# Designing a nanobody against a Fusobacterium heat-inducible protein

The target is a heat-inducible protein from Fusobacterium, or possibly one domain of it: MKKIILSITILISLIGCTNLEKKEESLPQTINSVVELINVEYNLVNIFPDQGLTLGFDENGRIFGYSGLNRFFGRAEIINGSIKIVSLSSTRMGGSREDLIREDQYLTLLKSMTKIQKENENLVLSNEKEEQLIFSVK

Its site combines a partly hydrophobic loop, a helix, and a strand with acidic residues at its start.

The binder starts as this 113-residue nanobody: EVQLVESGGGVVQPGGSLRLSCVASRITLKKSQMAWYRQTPGNQRDWLATIFVEGSNYYADSVKGRFTVSRDNAKNTVYLQMNSLRPEDTALYYCRDEKYNYWGQGTLVTVSS

This is the structural model for those sequences.
Amino acid sequence: MKKIILSITILISLIGCTNLEKKEESLPQTINSVVELINVEYNLVNIFPDQGLTLGFDENGRIFGYSGLNRFFGRAEIINGSIKIVSLSSTRMGGSREDLIREDQYLTLLKSMTKIQKENENLVLSNEKEEQLIFSVK
Amino acid sequence: EVQLVESGGGVVQPGGSLRLSCVASRITLKKSQMAWYRQTPGNQRDWLATIFVEGSNYYADSVKGRFTVSRDNAKNTVYLQMNSLRPEDTALYYCRDEKYNYWGQGTLVTVSS
């Protein structure tokens, strides 16, 4: 009982800094703790699942993939289950009107994502409108 | 447990229309990203449309312009309005809750002359 009370007191006394408990509960997630496979392209499976749309990460926060028309490359910051896509560039392949619209829809959704988490074997990105992109390992 | 019940299927002629309903229990639809799929015998379920909690709706190329997804949060229901139906739209139609991966039992649509 005294050890439990002491542990609670330590946690309370550190609330101003909240270092130990906040760090344990809110420690920044590295990309490896959320994205299981590095340098591998995950497939988008819940929207346009037959169009080969992908997203991959390297260990340094670079992102890459296929937009259904173009290869894209960029950078993302991932901290505590939050994601921020800082930059995104792509090749400039032409295509049908439908392909261009779908590419824009995918990349616009992707750039709007603010949360990232692992759910079972899936990588789930979502935004403040609760729009979700669900990716699966190849 | 979440339960999804589809209804509104039936037999229609080519060019006809149907409206499918999906009523949910144990979840509040205004907080759920929902989708419609269809399946023919011997095949995997094909994605048709996604309706987000807020934001835009998305459609497969095969149904874009003919099918419209909507929701009525007061009735806890998602709809699939199907217009200009074709024989290849004949299938068992399912709604799906994407967060919990629940499927309904399906409602049969048959398009034949």
């Amino acid at each position: 009982m005294k050890k439990i009370i002491l542990s609670i007191t330590i946690l309370i006394s550190l609330i101003g800094c909240t270092n130990l408990e906040k760090k344990e509960e809110s420690l920044p997630q590295t990309i490896n703790s959320v994205v299981e496979l590095i340098n591998v392209e995950y497939n988008l499976v819940n929207i346009f699942p037959d169009q080969g749309l992908t997203l991959g990460f390297d260990e340094n926060g670079r992102i890459f993939g296929y937009s259904g028309l173009n290869r894209f490359f960029g950078r993302a910051e991932i901290i505590n289950g939050s994601i921020k896509i800082v930059s995104l560039s792509s090749t400039r392949m032409g295509g049908s009107r439908e392909d261009l619209i779908r590419e824009d829809q995918y990349l616009t959704l992707l750039k709007s994502m603010t949360k990232i988490q692992k759910e079972n074997e899936n990588l789930v990105l979502s935004n403040e409108k609760e729009e979700q992109l669900i990716f699966s390992v190849k | 447990e979440v339960q999804l019940v589809e209804s509104g299927g039936g037999v229609v002629q080519p060019g006809g229309s149907l409206r499918l309903s999906c009523v949910a229990s144990r979840i509040t639809l205004k907080k759920s990203q929902m989708a419609w799929y269809r399946q023919t015998p011997g095949n995997q379920r094909d994605w048709l449309a996604t309706i987000f909690v807020e934001g835009s709706n998305y459609y497969a190329d095969s149904v874009k312009g003919r099918f419209t997804v909507s929701r009525d949060n007061a009735k806890n229901t998602v709809y699939l309005q199907m217009n200009s139906l074709r024989p290849e739209d004949t299938a068992l139609y399912y709604c799906r809750d994407e967060k919990y991966n629940y499927w309904g039992q399906g409602t049969l649509v048959t398009v034949s002359s």

Numbering is sequential along each chain, not by an antibody scheme. Initially, binder W47, T50, F52 and Y58 gather around target loop residue I47, while binder D61 forms a salt bridge with target R102 in the helix. All structures and outcomes here are computed, not measured in an assay. Each step is compared with the reference, the best design so far.

1. If the reference acquires E98Q in CDR3, which way would binding move? Upward, by prediction. Binder E98 hydrogen-bonds to target N46, whereas glutamine bonds to that residue's backbone and rests against it. An amide can donate a hydrogen bond where a carboxylate cannot, which may explain the gain. Bonds also appear from binder T50 to the target N46 backbone, and from the binder S56 backbone to target E131. E98Q is carried forward.

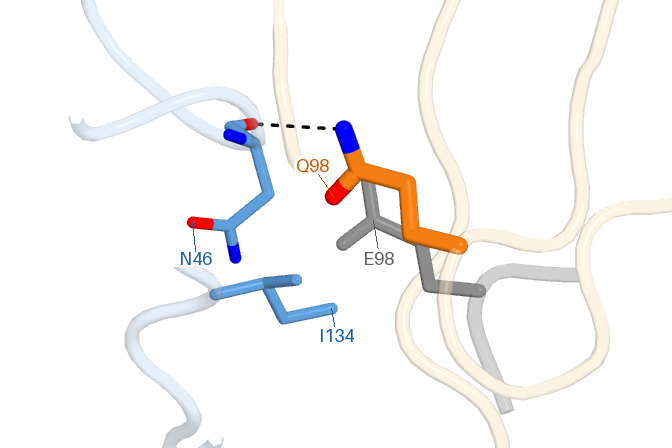
E98Q with target N46 and I134, showing the old side chain in gray, the new one in orange and target residues in blue. These views use one predicted model apiece and draw its polar contacts as dashes; the text follows the consensus of the predictions, so the two can differ.

2. True or false: the CDR2 variant F52K would outperform the reference. False; it is predicted to bind far worse. F52 lies against target I47, L109 and E131, and the lysine variant has no reliable placement. A charge is probably costly beside the two hydrophobic residues.

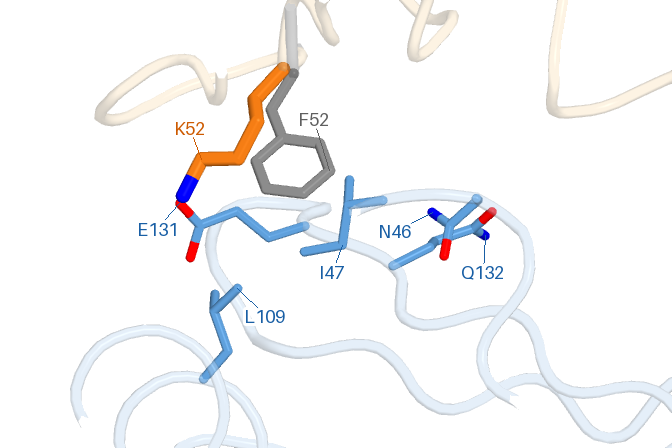
F52K laid onto the reference pose, with target N46, I47, L109, E131 and Q132.

3. Should T50Y in CDR2 go into affinity maturation? No; it is expected to undermine binding. Tyrosine touches target N46 and I47 but lacks threonine's bond to the N46 backbone. Binder contacts with target K129, E130 and Q132 are also lost, suggesting that the bulky ring shifts the fit.

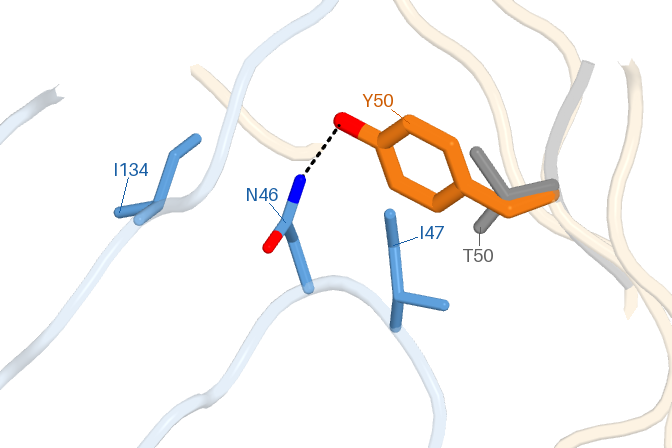
T50Y with target N46, I47 and I134.

4. Would one anticipate weaker binding with Y58H in CDR2? Yes, weaker binding is predicted. Y58 meets target F48, Q105 and L109; histidine trades L109 for I47, and the bond from binder S56 to target E131 disappears. The smaller, more polar ring may bridge loop and helix less well.

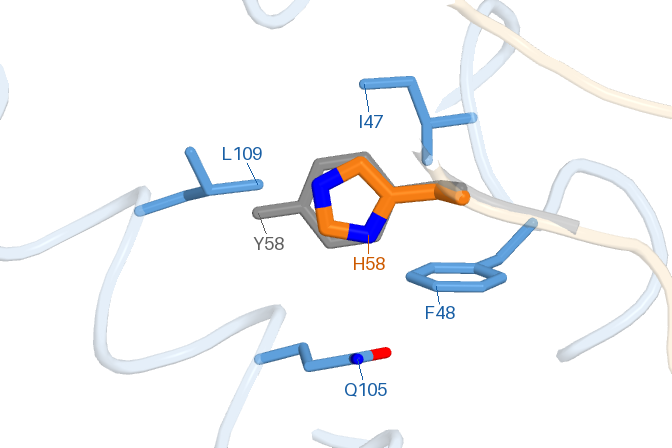
Y58H with target I47, F48, Q105 and L109.

5. Is the combination V53I, G55N, S56E and Q98R an improvement or a regression? A large predicted regression. In the reference, binder V53 touches target E130, while S56 and Q98 bond to target E131 and N46. The variant cannot be placed with confidence, and no single mutation can be blamed.

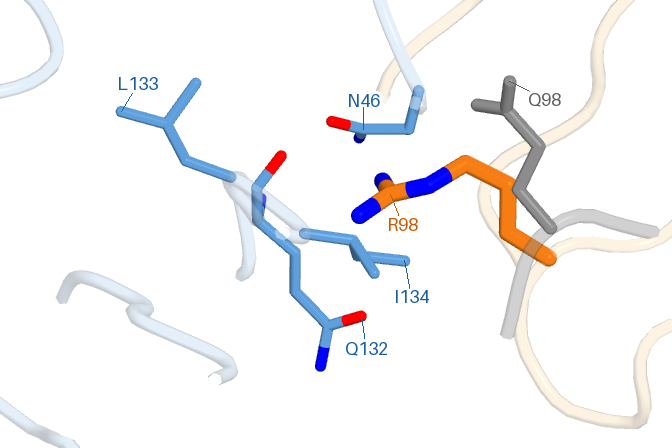
Q98R laid onto the reference pose, with target N46, Q132, L133 and I134.

6. Suppose CDR2 acquires F52Y, E54R, G55D and Y58G: where would binding go? Sharply downward, the prediction says, with no dependable pose. Glycine removes the ring that covers target F48, Q105 and L109, a plausible cause, although the other mutations may contribute.

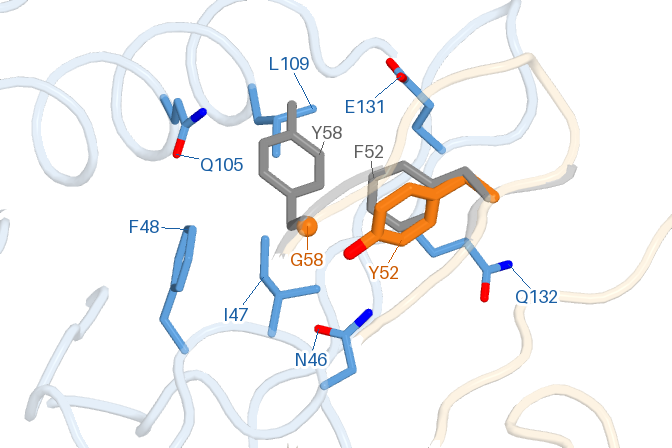
F52Y and Y58G laid onto the reference pose, with target N46, I47, F48, Q105, L109, E131 and Q132.

7. True or false: T50E would bind better than the reference. False; computed binding is far weaker, and the pose is uncertain. Threonine fits against target I47 and bonds to the N46 backbone. Together with T50Y, this suggests that larger side chains suit the position poorly.

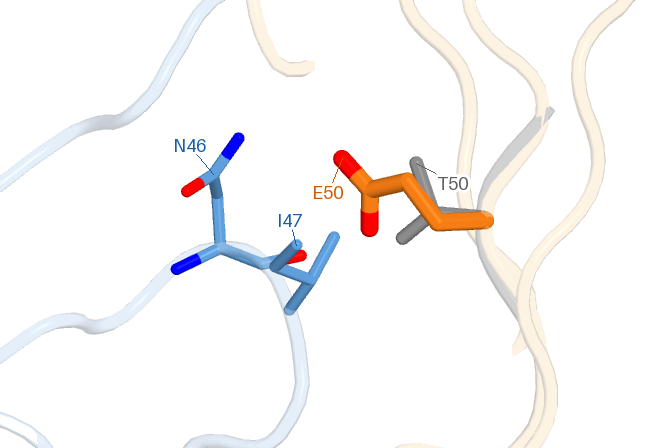
T50E laid onto the reference pose, with target N46 and I47.

8. Does G55Y in CDR2 belong in affinity maturation? It is optional; predicted binding is about the same. Glycine only grazes target E131, and tyrosine finds no lasting partner. Binder S56 changes how it bonds to E131, and binder Q33 loses its bond to target Q132. The reference keeps glycine.

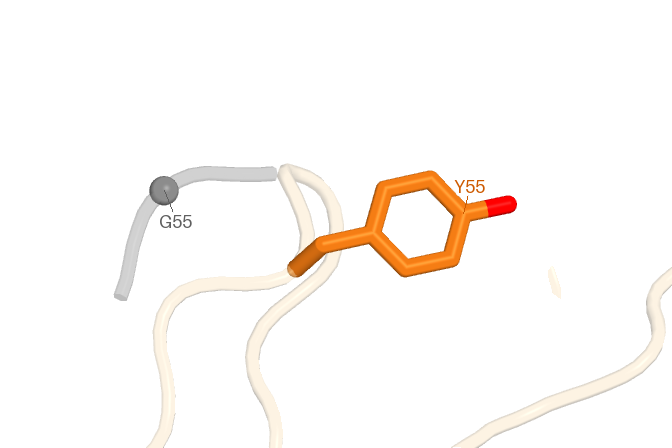
G55Y, with the old binder laid onto the new pose.

9. Would one expect Q33M, T50V, S56P and K99N together to bind less well? Yes, much weaker binding is anticipated, and no trustworthy pose emerges. Binder Q33, T50 and S56 hydrogen-bond to target Q132, N46 and E131, respectively. Methionine and valine lack the polar groups involved and proline constrains the backbone, so several losses may add up.

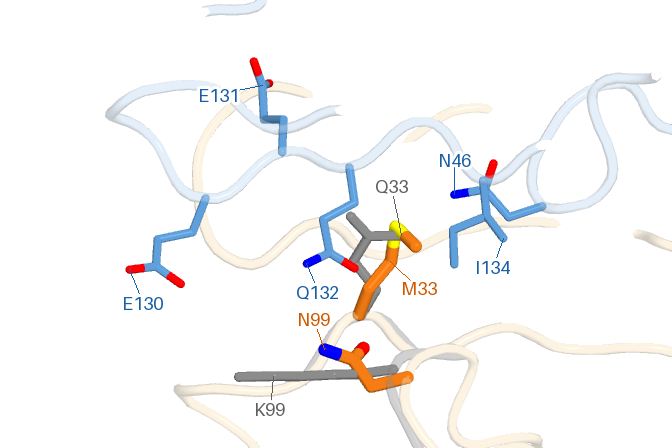
Q33M and K99N laid onto the reference pose, with target N46, E130, E131, Q132 and I134.

10. Is S56R in CDR2 a gain or a setback? Neither; it is modelled on par and is not kept. Serine's backbone bond to target E131 gives way to a glancing contact, with no salt bridge despite the opposite charges. Binder D46 also comes near the like-charged target D50.

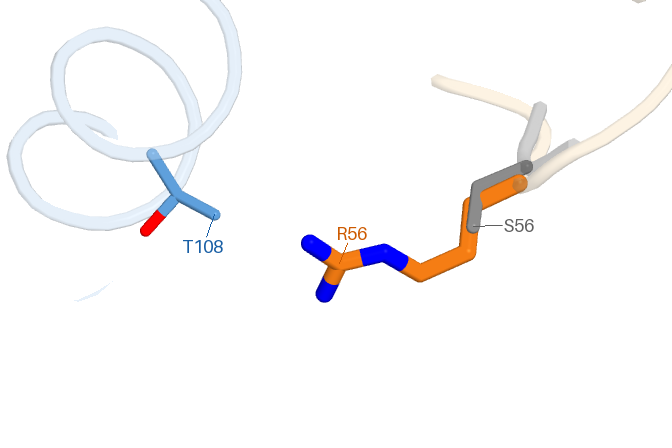
S56R with target T108.

11. If the reference takes on F52W, E54K, G55D and Y58E, how would binding move? Far downward, by computation, leaving the placement unresolved. Both original rings touch target L109. Enlarging one and replacing the other with an acid may spoil that hydrophobic packing, but neither effect is isolated.

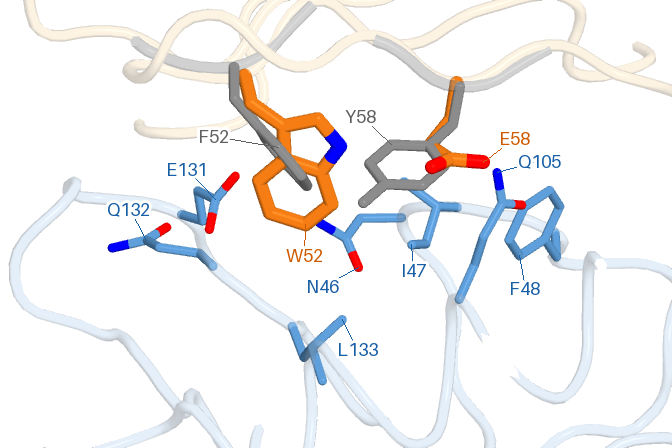
F52W and Y58E laid onto the reference pose, with target N46, I47, F48, Q105, E131, Q132 and L133.

12. True or false: K30R in CDR1 would beat the reference. False; the two are predicted to tie. Neither side chain holds a steady contact with the target, and the charge is unchanged. K30 stays.

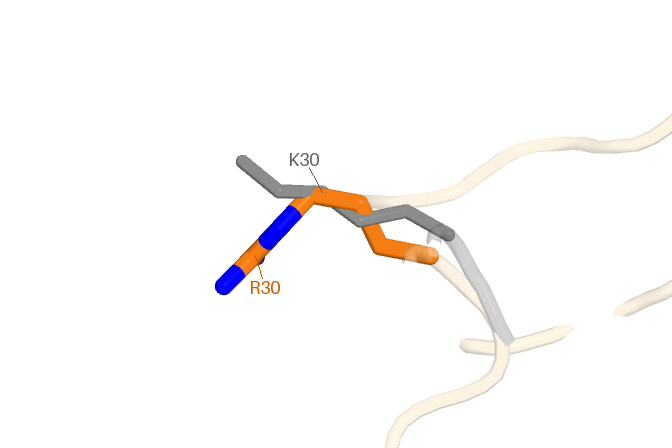
K30R in close-up.

13. Should affinity maturation include E54S in CDR2? Yes; it is predicted to boost binding. Glutamate leans on target K129, whereas serine touches and hydrogen-bonds to target E131. Binder S56 now bonds to E131 through its side chain instead of its backbone. A small neutral hydroxyl probably suits this acidic stretch better than another acid. E54S joins E98Q in the reference.

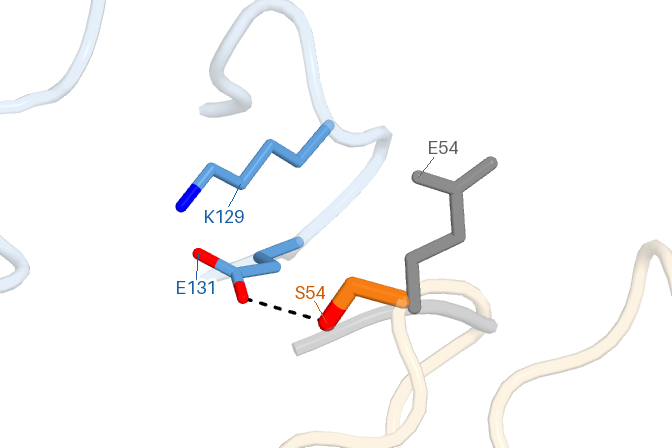
E54S with target K129 and E131.

14. Would one anticipate poorer binding from Q33V, F52M, K99R and Y100R together? No, better binding is anticipated. In CDR1, V33 exchanges a bond to the target Q132 backbone for packing against Q132 and I134. M52 keeps target I47 and E131 but swaps L109 for Q132. In CDR3, K99 only brushes target Q132, whereas R99 meets target I134 and forms a salt bridge with E119; position 100 has no steady contact either way. Binder K31 gains a salt bridge with target E130 and the binder V53 backbone bonds to target Q132, although binder S54 leaves E131. Fuller engagement of the strands may explain the gain, and all four mutations are carried forward with shared credit.

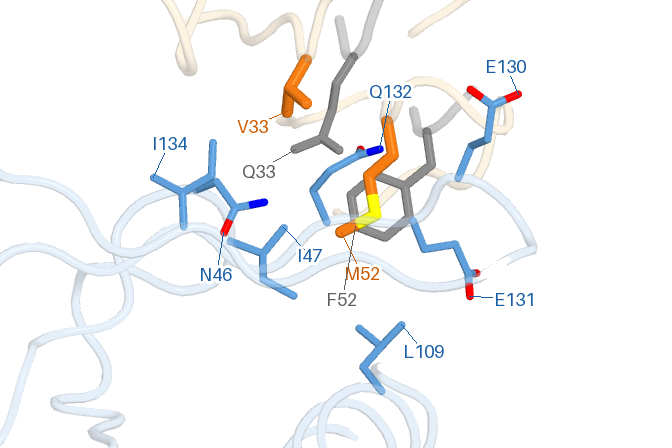
F52M and Q33V with target N46, I47, L109, E130, E131, Q132 and I134.

15. Do V53M, Y58H, Y59P and R99Y amount to an improvement or a regression? A severe regression in predicted binding, without a credible pose. Tyrosine cannot reproduce the salt bridge from R99 to target E119, and Y58H is unfavorable alone in step 4, so both are suspects.

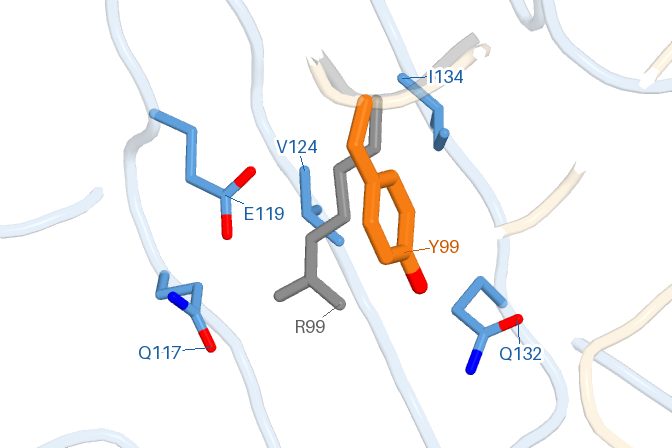
R99Y laid onto the reference pose, with target Q117, E119, V124, Q132 and I134.

16. With only Y59P in CDR2, which way would binding move? Probably nowhere; the prediction stays flat. Both residues merely skim target F48, though binder R99 loses contact with target I134. Proline alone thus seems unlikely to explain step 15. The reference is unchanged.

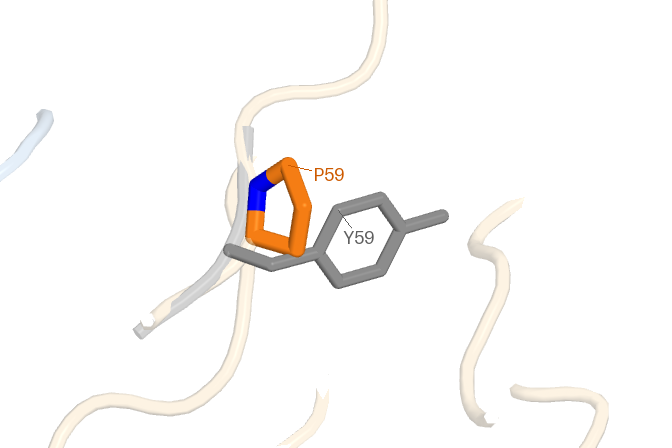
Y59P in close-up.

17. True or false: S54L, S56N, Y58N and Y59H together would outperform the reference. False; predicted binding falls steeply. Binder S54 and S56 bond to target E130 and E131, and Y58 spans loop and helix. With no convincing pose for the variant, the contacts cannot show which change matters most.

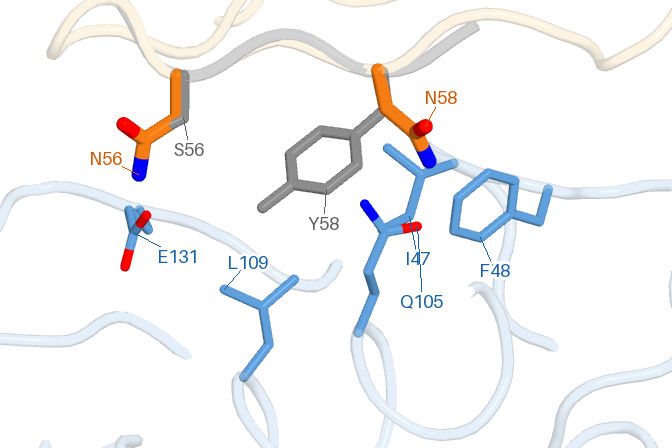
Y58N and S56N laid onto the reference pose, with target I47, F48, Q105, L109 and E131.

18. Should K31H, V33N, Y58T and Y59F go into affinity maturation? No; they are expected to weaken binding greatly. H31 loses the salt bridge with target E130, and N33 replaces packing against target Q132 and I134 with bonds to Q132 and the E130 backbone. T58 keeps target I47 and F48 but loses Q105 and L109, while F59 stays marginal. The new hydrogen bonds apparently fail to offset the combined losses.

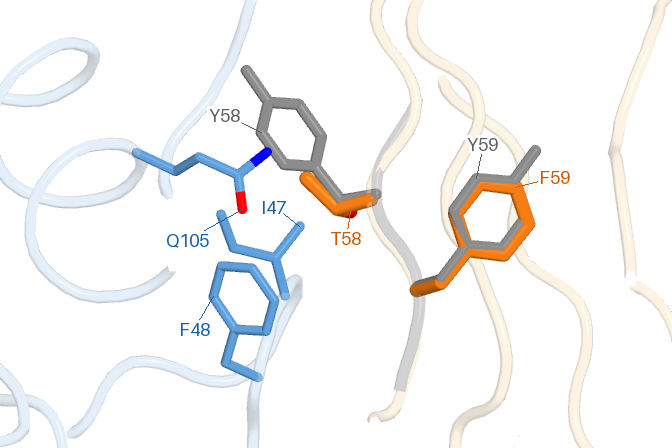
Y58T and Y59F with target I47, F48 and Q105, the old binder laid onto the new pose.

The best design comes from step 14 and is predicted to bind far better than the start, with a confidently modelled interface. It carries Q33V, F52M, E54S, E98Q, K99R and Y100R: EVQLVESGGGVVQPGGSLRLSCVASRITLKKSVMAWYRQTPGNQRDWLATIMVSGSNYYADSVKGRFTVSRDNAKNTVYLQMNSLRPEDTALYYCRDQRRNYWGQGTLVTVSS

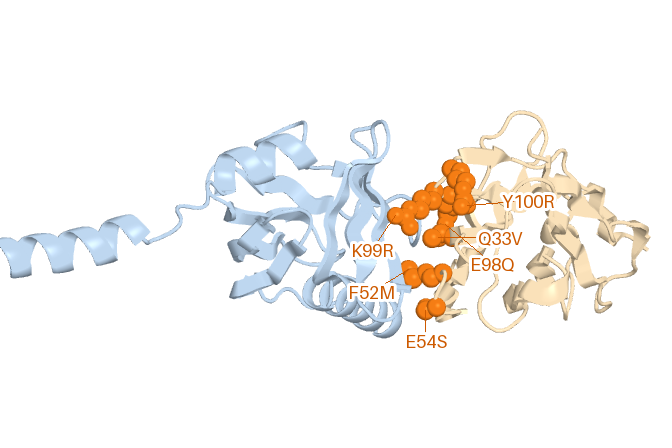
The final complex, with the target in pale blue, the binder in pale orange and side chains that differ from the start as orange spheres.

At the target's N46–P49 loop, the predictions favor hydrophobic packing supported by hydrogen bonds. Binder W47, a small T50 and a neutral Q98 all bond to the target N46 backbone. A nonpolar side chain at binder position 52 covers target I47, and Y58 extends the packing to the helix.

Along the target's strands, they favor serine at binder position 54, near target E130 and E131. They also favor, as a set, compact nonpolar V33 against target Q132 and I134, with positive K31 and R99 opposite target E130 and E119.

The predictions argue against lysine at binder position 52, bulk or an acid at 50, and glutamate at 54 or 98. Every variant that replaces Y58 also fares worse. The single mutations tried at binder positions 30, 55, 56 and 59 make little predicted difference.